This site on an SCP2 domain-containing protein from Alphaproteobacteria poses a mixed chemical problem. Its helices expose oily side chains, a neighbouring loop offers backbone groups for hydrogen bonding, and charged residues lie close by. A binder, here a 91-residue miniprotein, has to bury the oily surface without stranding polar groups away from water.

Target sequence: MKFIKNIKKSVNSKTELVNKGKWVTLKFVLGVNEKDFIFTINSGKIVSIEKRKVDTDTGLFKISASLNSWQKHWLHMPPRDFHDLFAMLSKKIVKIEGNILPLMQNLQYFKDIIASIRNDKVND

Starting binder: DEDYYIDAAELLVAIIYSSNKKSLEKIVKILEGDDEVSDEELSIFKELFSKNGVTFESEEDFKKFLRSLFSSREFRRLMLEKARKILKENQ

In silico complex, binder last:
């Protein structure tokens, strides 16, 4: 999907965002409808984003929502309840599964990389 | 850090609430107590997280992490505040 390439480009071009995640070296999964995308991160830089092909190919935790919900999150002016990842979780719009310790240790980094393409023309 | 505590409280409350309202009410009663959160009470947190597909590499790592957070009076107050707000809004 076009937005997946845009997240990698957006995050890796932002030196301050990469530095915010300088201690983050892991894989996590972003779920979009029934499709899972594995993010490989090395010291805050997104090395690759690949569609999951087999169930054993995974990450430490998974954050998932419908495509429609992610599109609202990435709007220039997100609707109420769609602007913040954890507000979406409270409303059961987003699901979080797996080992959340690395997520909790780096909360702002993960919120920022997921929201990185908000207001980008590349969302076209 | 205050910003971190705000985000952590939001995440934990949201995870617990996504299970059901009664789970969040249980956590409020635990956090309203004056005592340190016991190992038994931490096991309740672990059970609630597990029902939502949340795991930790070990029970010890999970309990150590939560004890560290709950040792902060500020964190307990923020978590209570957010939990009570959600319960009010969804009565």
């Amino acid at each position: 999907m076009k937005f997946i390439k845009n997240i990698k480009k957006s995050v890796n071009s932002k030196t301050e965002l990469v530095n915010k995640g300088k201690w983050v070296t892991l894989k996590f999964v972003l779920g979009v409808n029934e499709k899972d995308f594995i993010f490989t991160i090395n010291s805050g830089k997104i090395v690759s984003i690949e569609k999951r092909k087999v169930d054993t190919d995974t990450g430490l935790f998974k954050i998932s929502a419908s495509l429609n919900s992610w599109q609202k999150h990435w709007l220039h002016m997100p609707p109420r309840d769609f602007h913040d990842l954890f507000a979406m979780l409270s409303k059961k719009i987003v699901k979080i599964e797996g080992n959340i310790l690395p997520l909790m240790q780096n909360l702002q980094y993960f919120k920022d990389i997921i929201a990185s393409i908000r207001n980008d023309k590349v969302n076209d | 850090d205050e910003d971190y505590y705000i985000d952590a409280a939001e995440l934990l409350v949201a995870i617990i609430y996504s299970s059901n309202k009664k789970s969040l009410e249980k956590i409020v009663k635990i956090l309203e107590g004056d005592d340190e959160v016991s190992d038994e009470e931490l096991s309740i947190f672990k059970e609630l997280f597990s029902k939502n597909g949340v795991t930790f590499e070990s029970e010890e790592d999970f309990k150590k992490f939560l004890r560290s957070l709950f040792s902060s009076r500020e964190f307990r107050r923020l978590m209570l505040e957010k939990a009570r707000k959600i319960l009010k809004e969804n009565q």

All structures and binding outcomes here are predicted by computation, and none is measured. Each round edits the template, meaning the best binder so far, and is compared with it.

At the start, the binder's first helix lies across target Phe86, Leu89, Met104 and Leu107. A binder loop runs alongside target Gly98 to Ile100, and the fourth helix meets target Leu101 and Met104.

## Round 1: Position 57

What does Glu57Thr do in the binder's loop? The design ranks about the same, so the template stays. Glu57 only grazes target Asn99, whereas threonine hydrogen-bonds to it. The new bond may simply replace one with water, for little net gain.

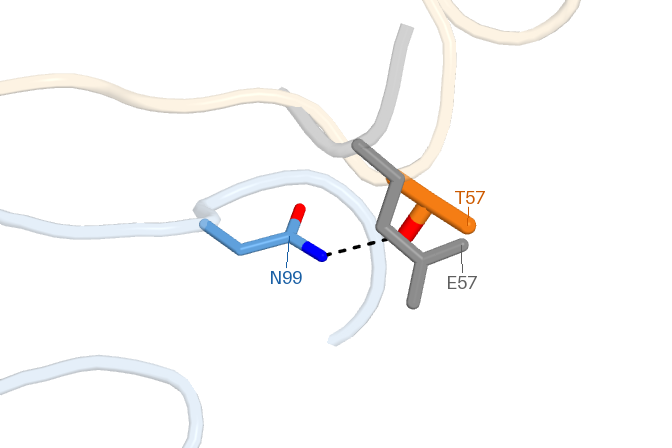
Glu57Thr beside target Asn99, with the old side chain in gray, the new one in orange and target residues in blue. Each close-up shows one of several predicted models, with close polar atoms joined by dashes; the text goes by what most predictions agree on, which may be fewer bonds.

## Round 2: Position 69

How does Leu69Ile fare in the fourth helix? It ranks far worse, with no reliable placement on the target. Leu69 makes only glancing contact with target Met104, which hardly explains this. Isoleucine branches closer to the backbone and may disturb the binder's own packing.

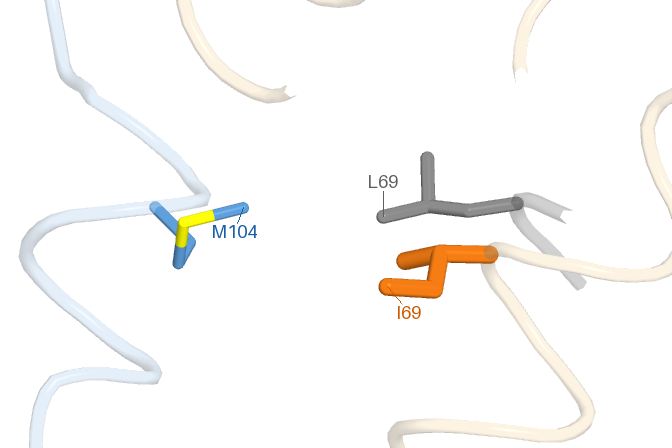
Leu69Ile near target Met104.

## Round 3: Positions 12, 53, 54 and 65

What follows from Leu12Ala + Gly53Lys + Val54Trp + Phe65Val? The predicted effect is strongly negative, and no dependable binding mode emerges. In the template, Leu12 and Phe65 cover target Met104, with Phe65 also reaching Leu101. Binder Gly53 bonds backbone to backbone with target Gly98, and Val54 rests on target Ile100. The edits shrink the helical side chains and add bulk to the loop, but no single one can be blamed.

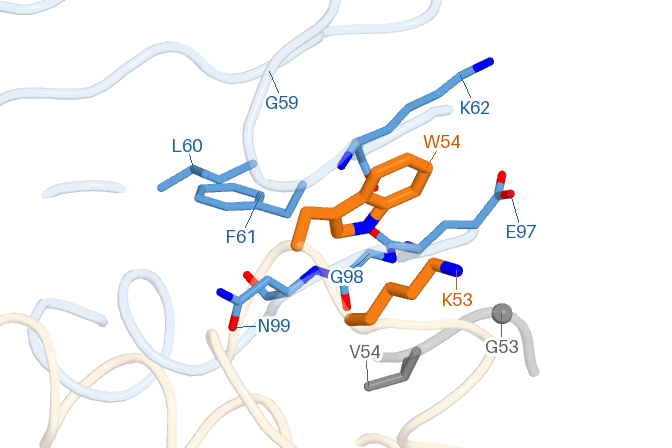
Val54Trp and Gly53Lys laid onto the template's pose, near target Leu60, Glu97, Gly98 and Asn99.

## Round 4: Position 11

What happens with Leu11Pro in the first helix? The binder is predicted to bind far more weakly and finds no convincing position. Leu11 nestles among target Phe86, Leu103 and Met104. Proline has less reach and lacks the backbone NH that a helix uses, so both packing and helix probably suffer.

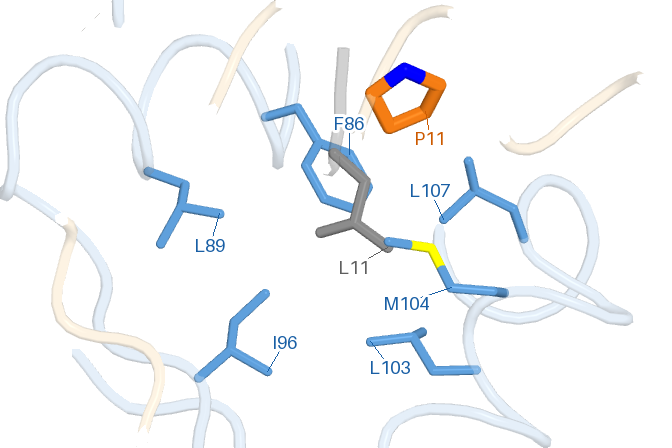
Leu11Pro among target Phe86, Leu103, Met104 and Leu107.

## Round 5: Position 7

How does the first helix take Asp7Val? The design ranks far worse, and its placement becomes uncertain. Asp7 lies against target Leu107 and forms a salt bridge with target Lys111. Valine offers the lysine no polar partner and is a modest helix former, either of which could matter.

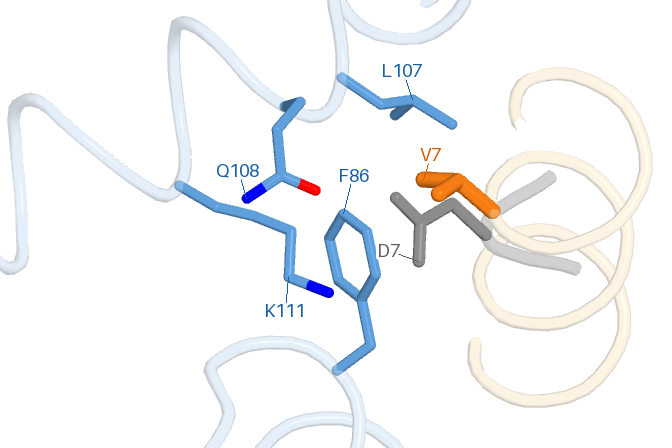
Asp7Val near target Phe86, Leu107, Gln108 and Lys111.

## Round 6: Position 4

What comes of Tyr4Leu, near the start of that helix? The predicted effect is strongly negative, with no trustworthy complex. Tyr4 leans on target Met104 and Leu107 and hydrogen-bonds to the Met104 backbone. Leucine has neither ring nor hydroxyl, suggesting that oiliness alone is insufficient here.

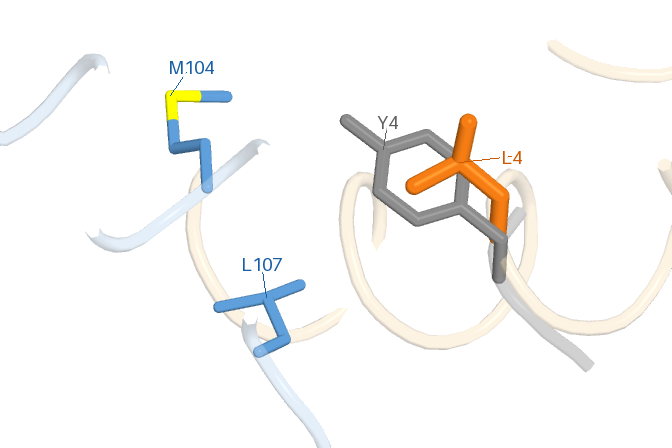
Tyr4Leu beside target Met104 and Leu107.

## Round 7: Positions 4, 18, 54 and 86

Where does Tyr4Gly + Ser18Ile + Val54Phe + Ile86Leu leave the binder? It ranks far worse, without a settled position. Glycine removes the tyrosine that meets target Met104 and Leu107, while phenylalanine enlarges the residue facing target Ile100. Binder Ser18 only brushes target Leu89 and Lys92, as binder Ile86 does target Ser90. Losing the tyrosine could suffice, given round 6, but the effects cannot be separated.

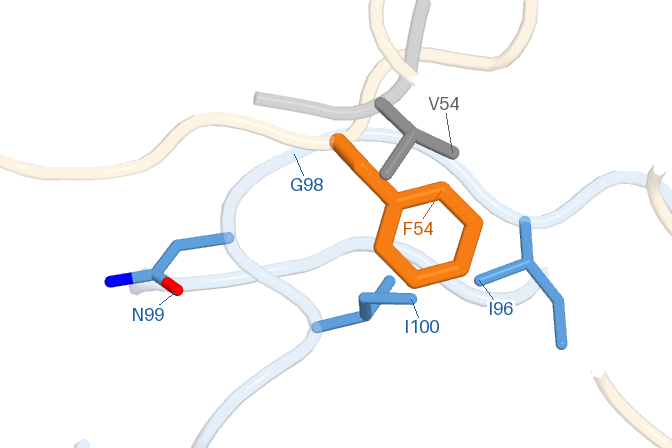
Val54Phe laid onto the template's pose, near target Ile96, Gly98, Asn99 and Ile100.

## Round 8: Position 52

What does Asn52Ala do in the third helix? The design ranks better and becomes the template. Asn52 skims target Ile96 and Glu97, and alanine retains just the faint contact with Ile96. The contacts do not explain the gain, though alanine favors helices and may steady the approach to the binding loop.

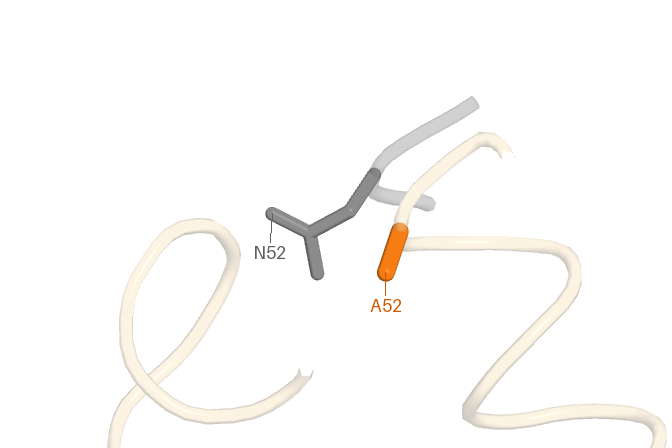
Asn52Ala, with no target residue close enough to be drawn.

## Round 9: Position 55

How does the loop respond to Thr55Gly? The binder is predicted to bind more weakly, so threonine stays. Glycine keeps the backbone bond to target Gly98 but loses the packing against it and the hydrogen bond to the target's Asn99 backbone. Binder Glu10 gains a bond to the backbone of target Ala87, apparently too little to offset these losses or a floppier loop.

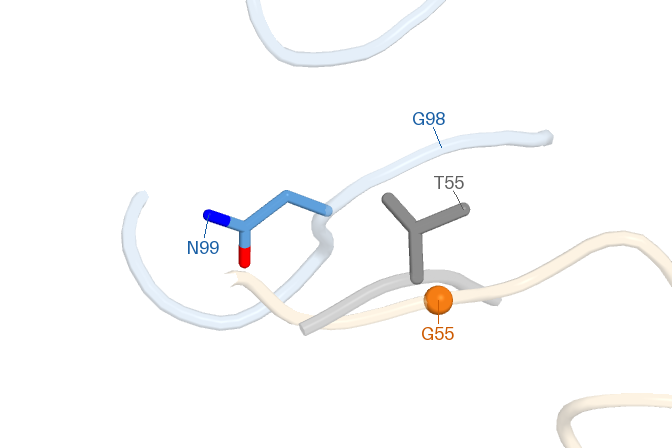
Thr55Gly beside target Gly98 and Asn99.

## Round 10: Position 57

What about Glu57Gly, further along the loop? The predicted effect is positive, and this becomes the template. Glutamate barely reaches target Leu60 and Asn99, whereas glycine bonds to Asn99 through its backbone. Binder Thr55 trades its bond to target Asn99 for backbone pairing with Ile100. Since threonine at 57 brought no gain, glycine's flexibility may be what lets the loop fit.

Elsewhere, binder Glu10 bonds to the backbone of target Ala87, and binder Asp7 nears the like-charged target Asp84. Binder Tyr4 and Ile15 stop packing against target Met104 and Ile100, respectively.

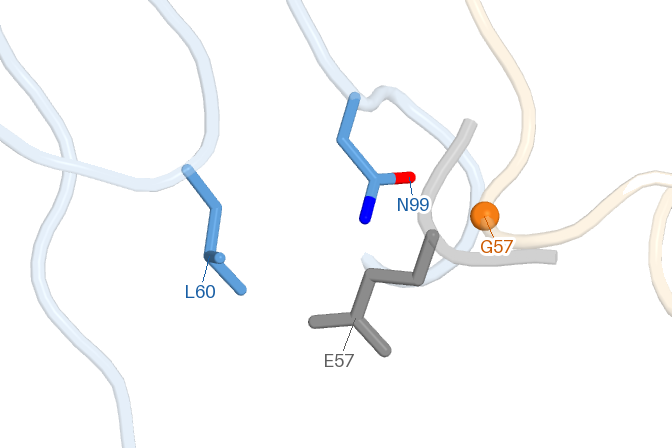
Glu57Gly near target Leu60 and Asn99.

## Round 11: Position 61

What changes with Asp61Asn in the fourth helix? The ranking holds level, and the template stays. Both side chains lie against target Leu101, so shape may count for more than charge here. Binder Asp7 moves away from target Asp84, but Glu10 loses its bond to target Ala87 and Phe56 its packing against target Met104.

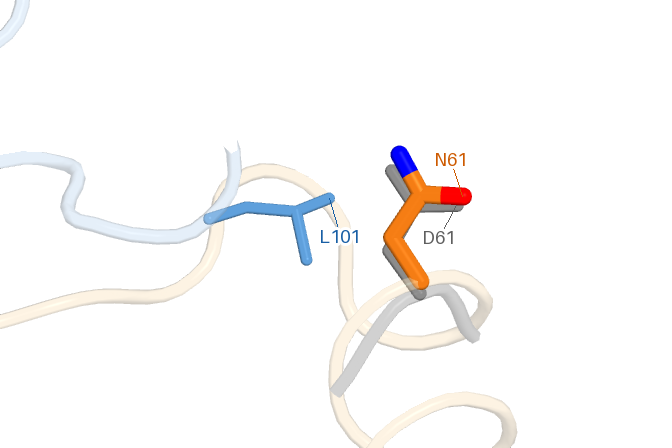
Asp61Asn beside target Leu101.

## Round 12: Position 27

How does Ile27Val fare in the second helix? The predicted effect is neutral, and the edit is left behind. Neither residue has a lasting contact with the target, and the binder seems to tolerate the smaller one. Binder Asp7 drifts from target Asp84 and Phe86, and Glu10 from target Ala87, without evident cost.

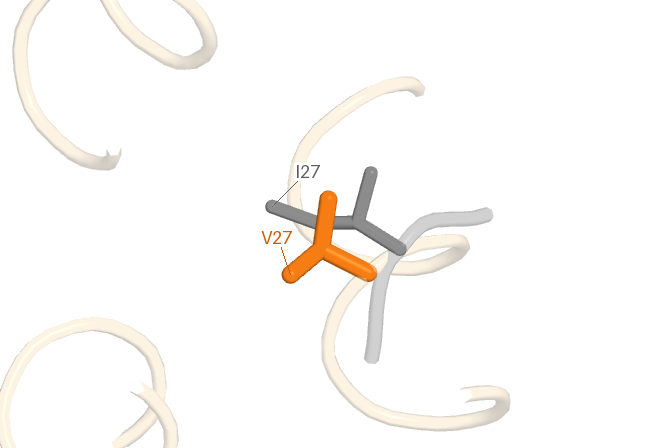
Ile27Val, with no target residue near enough to show.

## Round 13: Position 17

What results from Tyr17Glu in the first helix? The design is predicted to bind far more weakly. Tyrosine lies against target Lys92, while glutamate hydrogen-bonds to target Ser90 instead. The binder shifts, and its Tyr4 loses both the bond to the target's Met104 backbone and the contact with Leu107, resting on Met104 and Gln105. The new polar contact seems to come at the price of a poorer overall fit.

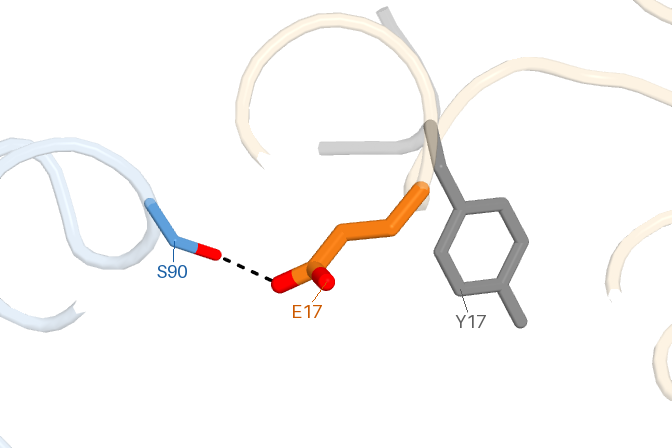
Tyr17Glu near target Ser90, with the old binder laid onto the new pose.

## Round 14: Positions 12, 14, 54 and 55

What is the effect of Leu12Arg + Ala14Val + Val54Gln + Thr55Ser? The design ranks far worse and cannot be placed with confidence. Arginine and glutamine put polar groups where oily ones met target Met104 and Ile100. Valine may crowd the spot where Ala14 meets target Leu89 and Ser90, and serine trims the residue whose backbone pairs with target Gly98 and Ile100. Any of these could contribute.

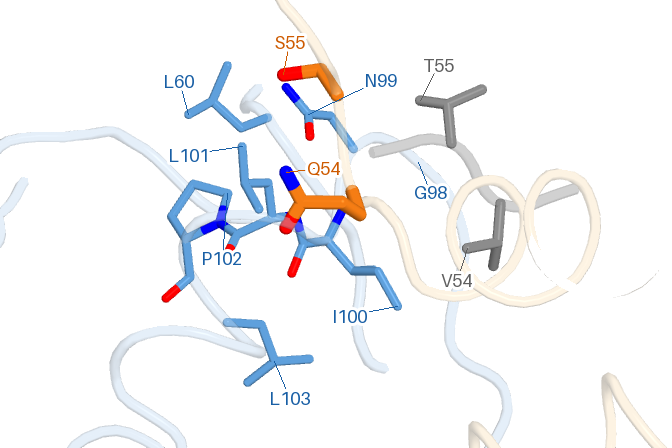
Val54Gln and Thr55Ser laid onto the template's pose, near target Gly98, Asn99, Ile100 and Leu101.

## Round 15: Position 7

What does Asp7Asn bring? The design ranks about level, leaving the template in place. Aspartate touches target Phe86 and pairs with Lys111, but sits near the negative Asp84. Asparagine instead lies against target Leu107 and hydrogen-bonds to Gln108 and Lys111. Binder Glu10 and Tyr17 lose their contacts with target Ala87 and Lys92, respectively. Taken with valine's result, this suggests that position 7 needs polarity more than charge.

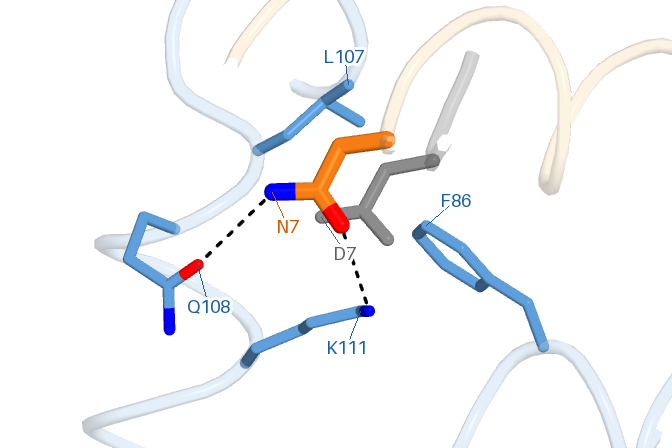
Asp7Asn among target Phe86, Leu107, Gln108 and Lys111.

## Round 16: Positions 8, 12, 17 and 56

How does Ala8Val + Leu12Asn + Tyr17Phe + Phe56Asp turn out? The predicted effect is strongly negative, with no credible binding mode. Aspartate puts a charge where Phe56 covered target Ile100, Leu101 and Met104, and asparagine replaces the leucine on Met104. Valine adds bulk near target Met104 and Leu107, while the ring beside target Lys92 loses its hydroxyl. Losing oily cover is a plausible cause, though no edit is isolated.

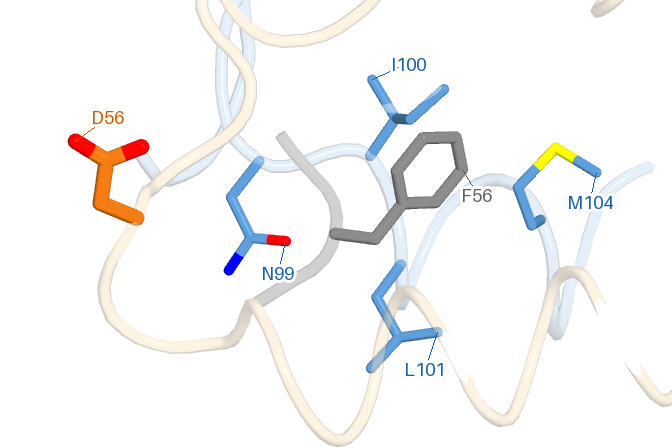
Phe56Asp laid onto the template's pose, near target Asn99, Ile100, Leu101 and Met104.

## Round 17: Position 10

What happens with Glu10Asp in the first helix? The ranking is essentially unchanged, so the template stays. Glutamate lies against target Phe86 and bonds to the Ala87 backbone, but approaches the like-charged Asp84. The shorter aspartate merely brushes Phe86, so lost contact and relieved repulsion may cancel.

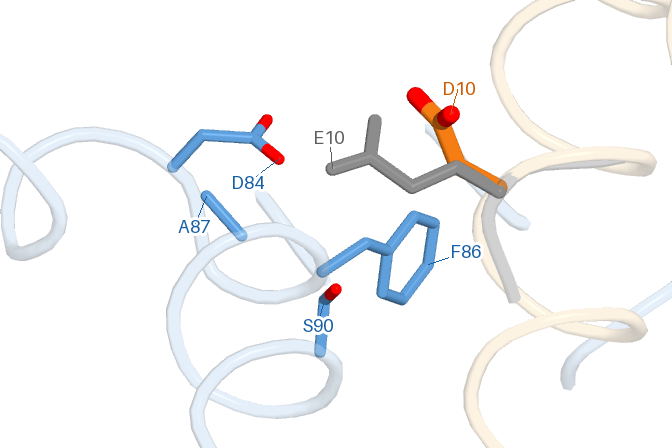
Glu10Asp near target Asp84, Phe86, Ala87 and Ser90.

## Round 18: Positions 6, 7, 10 and 61

What comes of Ile6Arg + Asp7Asn + Glu10Asp + Asp61Asn? The binder is predicted to bind more tightly and becomes the template. Asn7 replaces the salt bridge with hydrogen bonds to target Gln108 and Lys111, and packs against Leu107 and Lys111. Asp10 rests on target Phe86 without the bond to Ala87, and neither position now sits close to target Asp84. Asn61 still meets target Leu101, while binder Tyr17 leaves target Lys92.

Position 6 has no steady target contact before or after, and the other edits each made no clear difference alone. The gain may come from arginine, from reduced repulsion overall or from the combination.

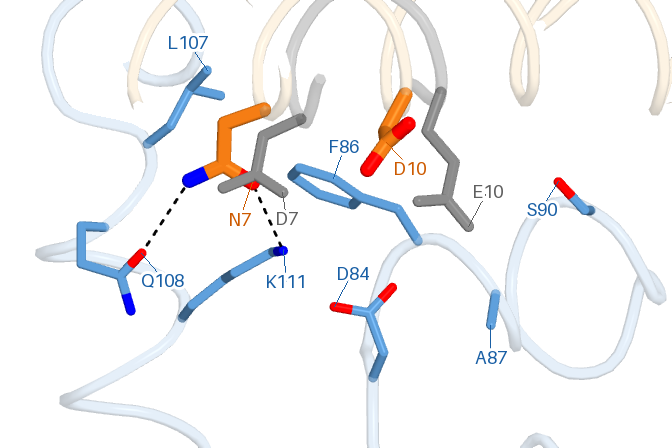
Asp7Asn and Glu10Asp near target Asp84, Phe86, Leu107, Gln108 and Lys111.

## What this target wants

The best design is that of round 18, carrying Ile6Arg + Asp7Asn + Glu10Asp + Asn52Ala + Glu57Gly + Asp61Asn. It ranks far better than the starting binder, and its interface is predicted with confidence.

Final binder: DEDYYRNAADLLVAIIYSSNKKSLEKIVKILEGDDEVSDEELSIFKELFSKAGVTFGSEENFKKFLRSLFSSREFRRLMLEKARKILKENQ

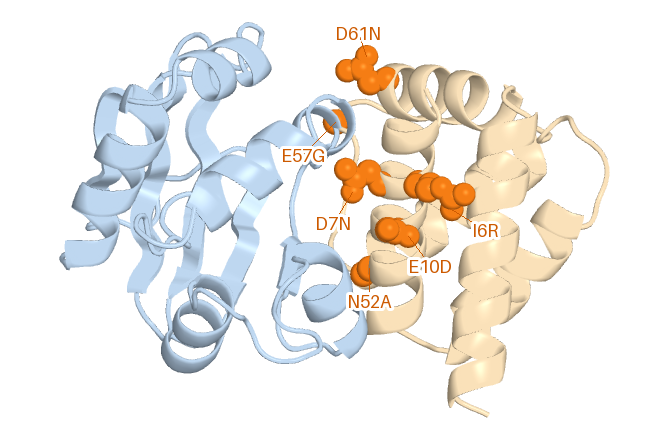
The final complex, with the target in pale blue, the binder in pale orange and side chains that differ from the start as orange spheres.

The predictions favor an oily centre. Binder Leu11, Leu12, Phe56 and Phe65 surround target Met104, while Val54 covers target Ile100 and the small Ala14 fits against target Leu89. Apart from Leu11, these were changed only in groups, so their individual needs are less certain. Position 4 favors tyrosine, which combines packing with a hydrogen bond to the target's backbone.

In the binder's loop, the predictions favor backbone pairing with target Gly98 and Ile100 through Gly53 and Thr55, with glycine at 57 and alanine at 52 just before the loop. At the rim, they favor a polar residue at 7 facing target Gln108 and Lys111, and less negative charge near target Asp84, though that benefit appears only in combination.

They argue against proline at 11, valine at 7, leucine at 4, glutamate at 17, glycine at 55 and isoleucine at 69. Polar groups in the oily centre and bulky rings at 54 also look risky, although that evidence comes only from combined edits.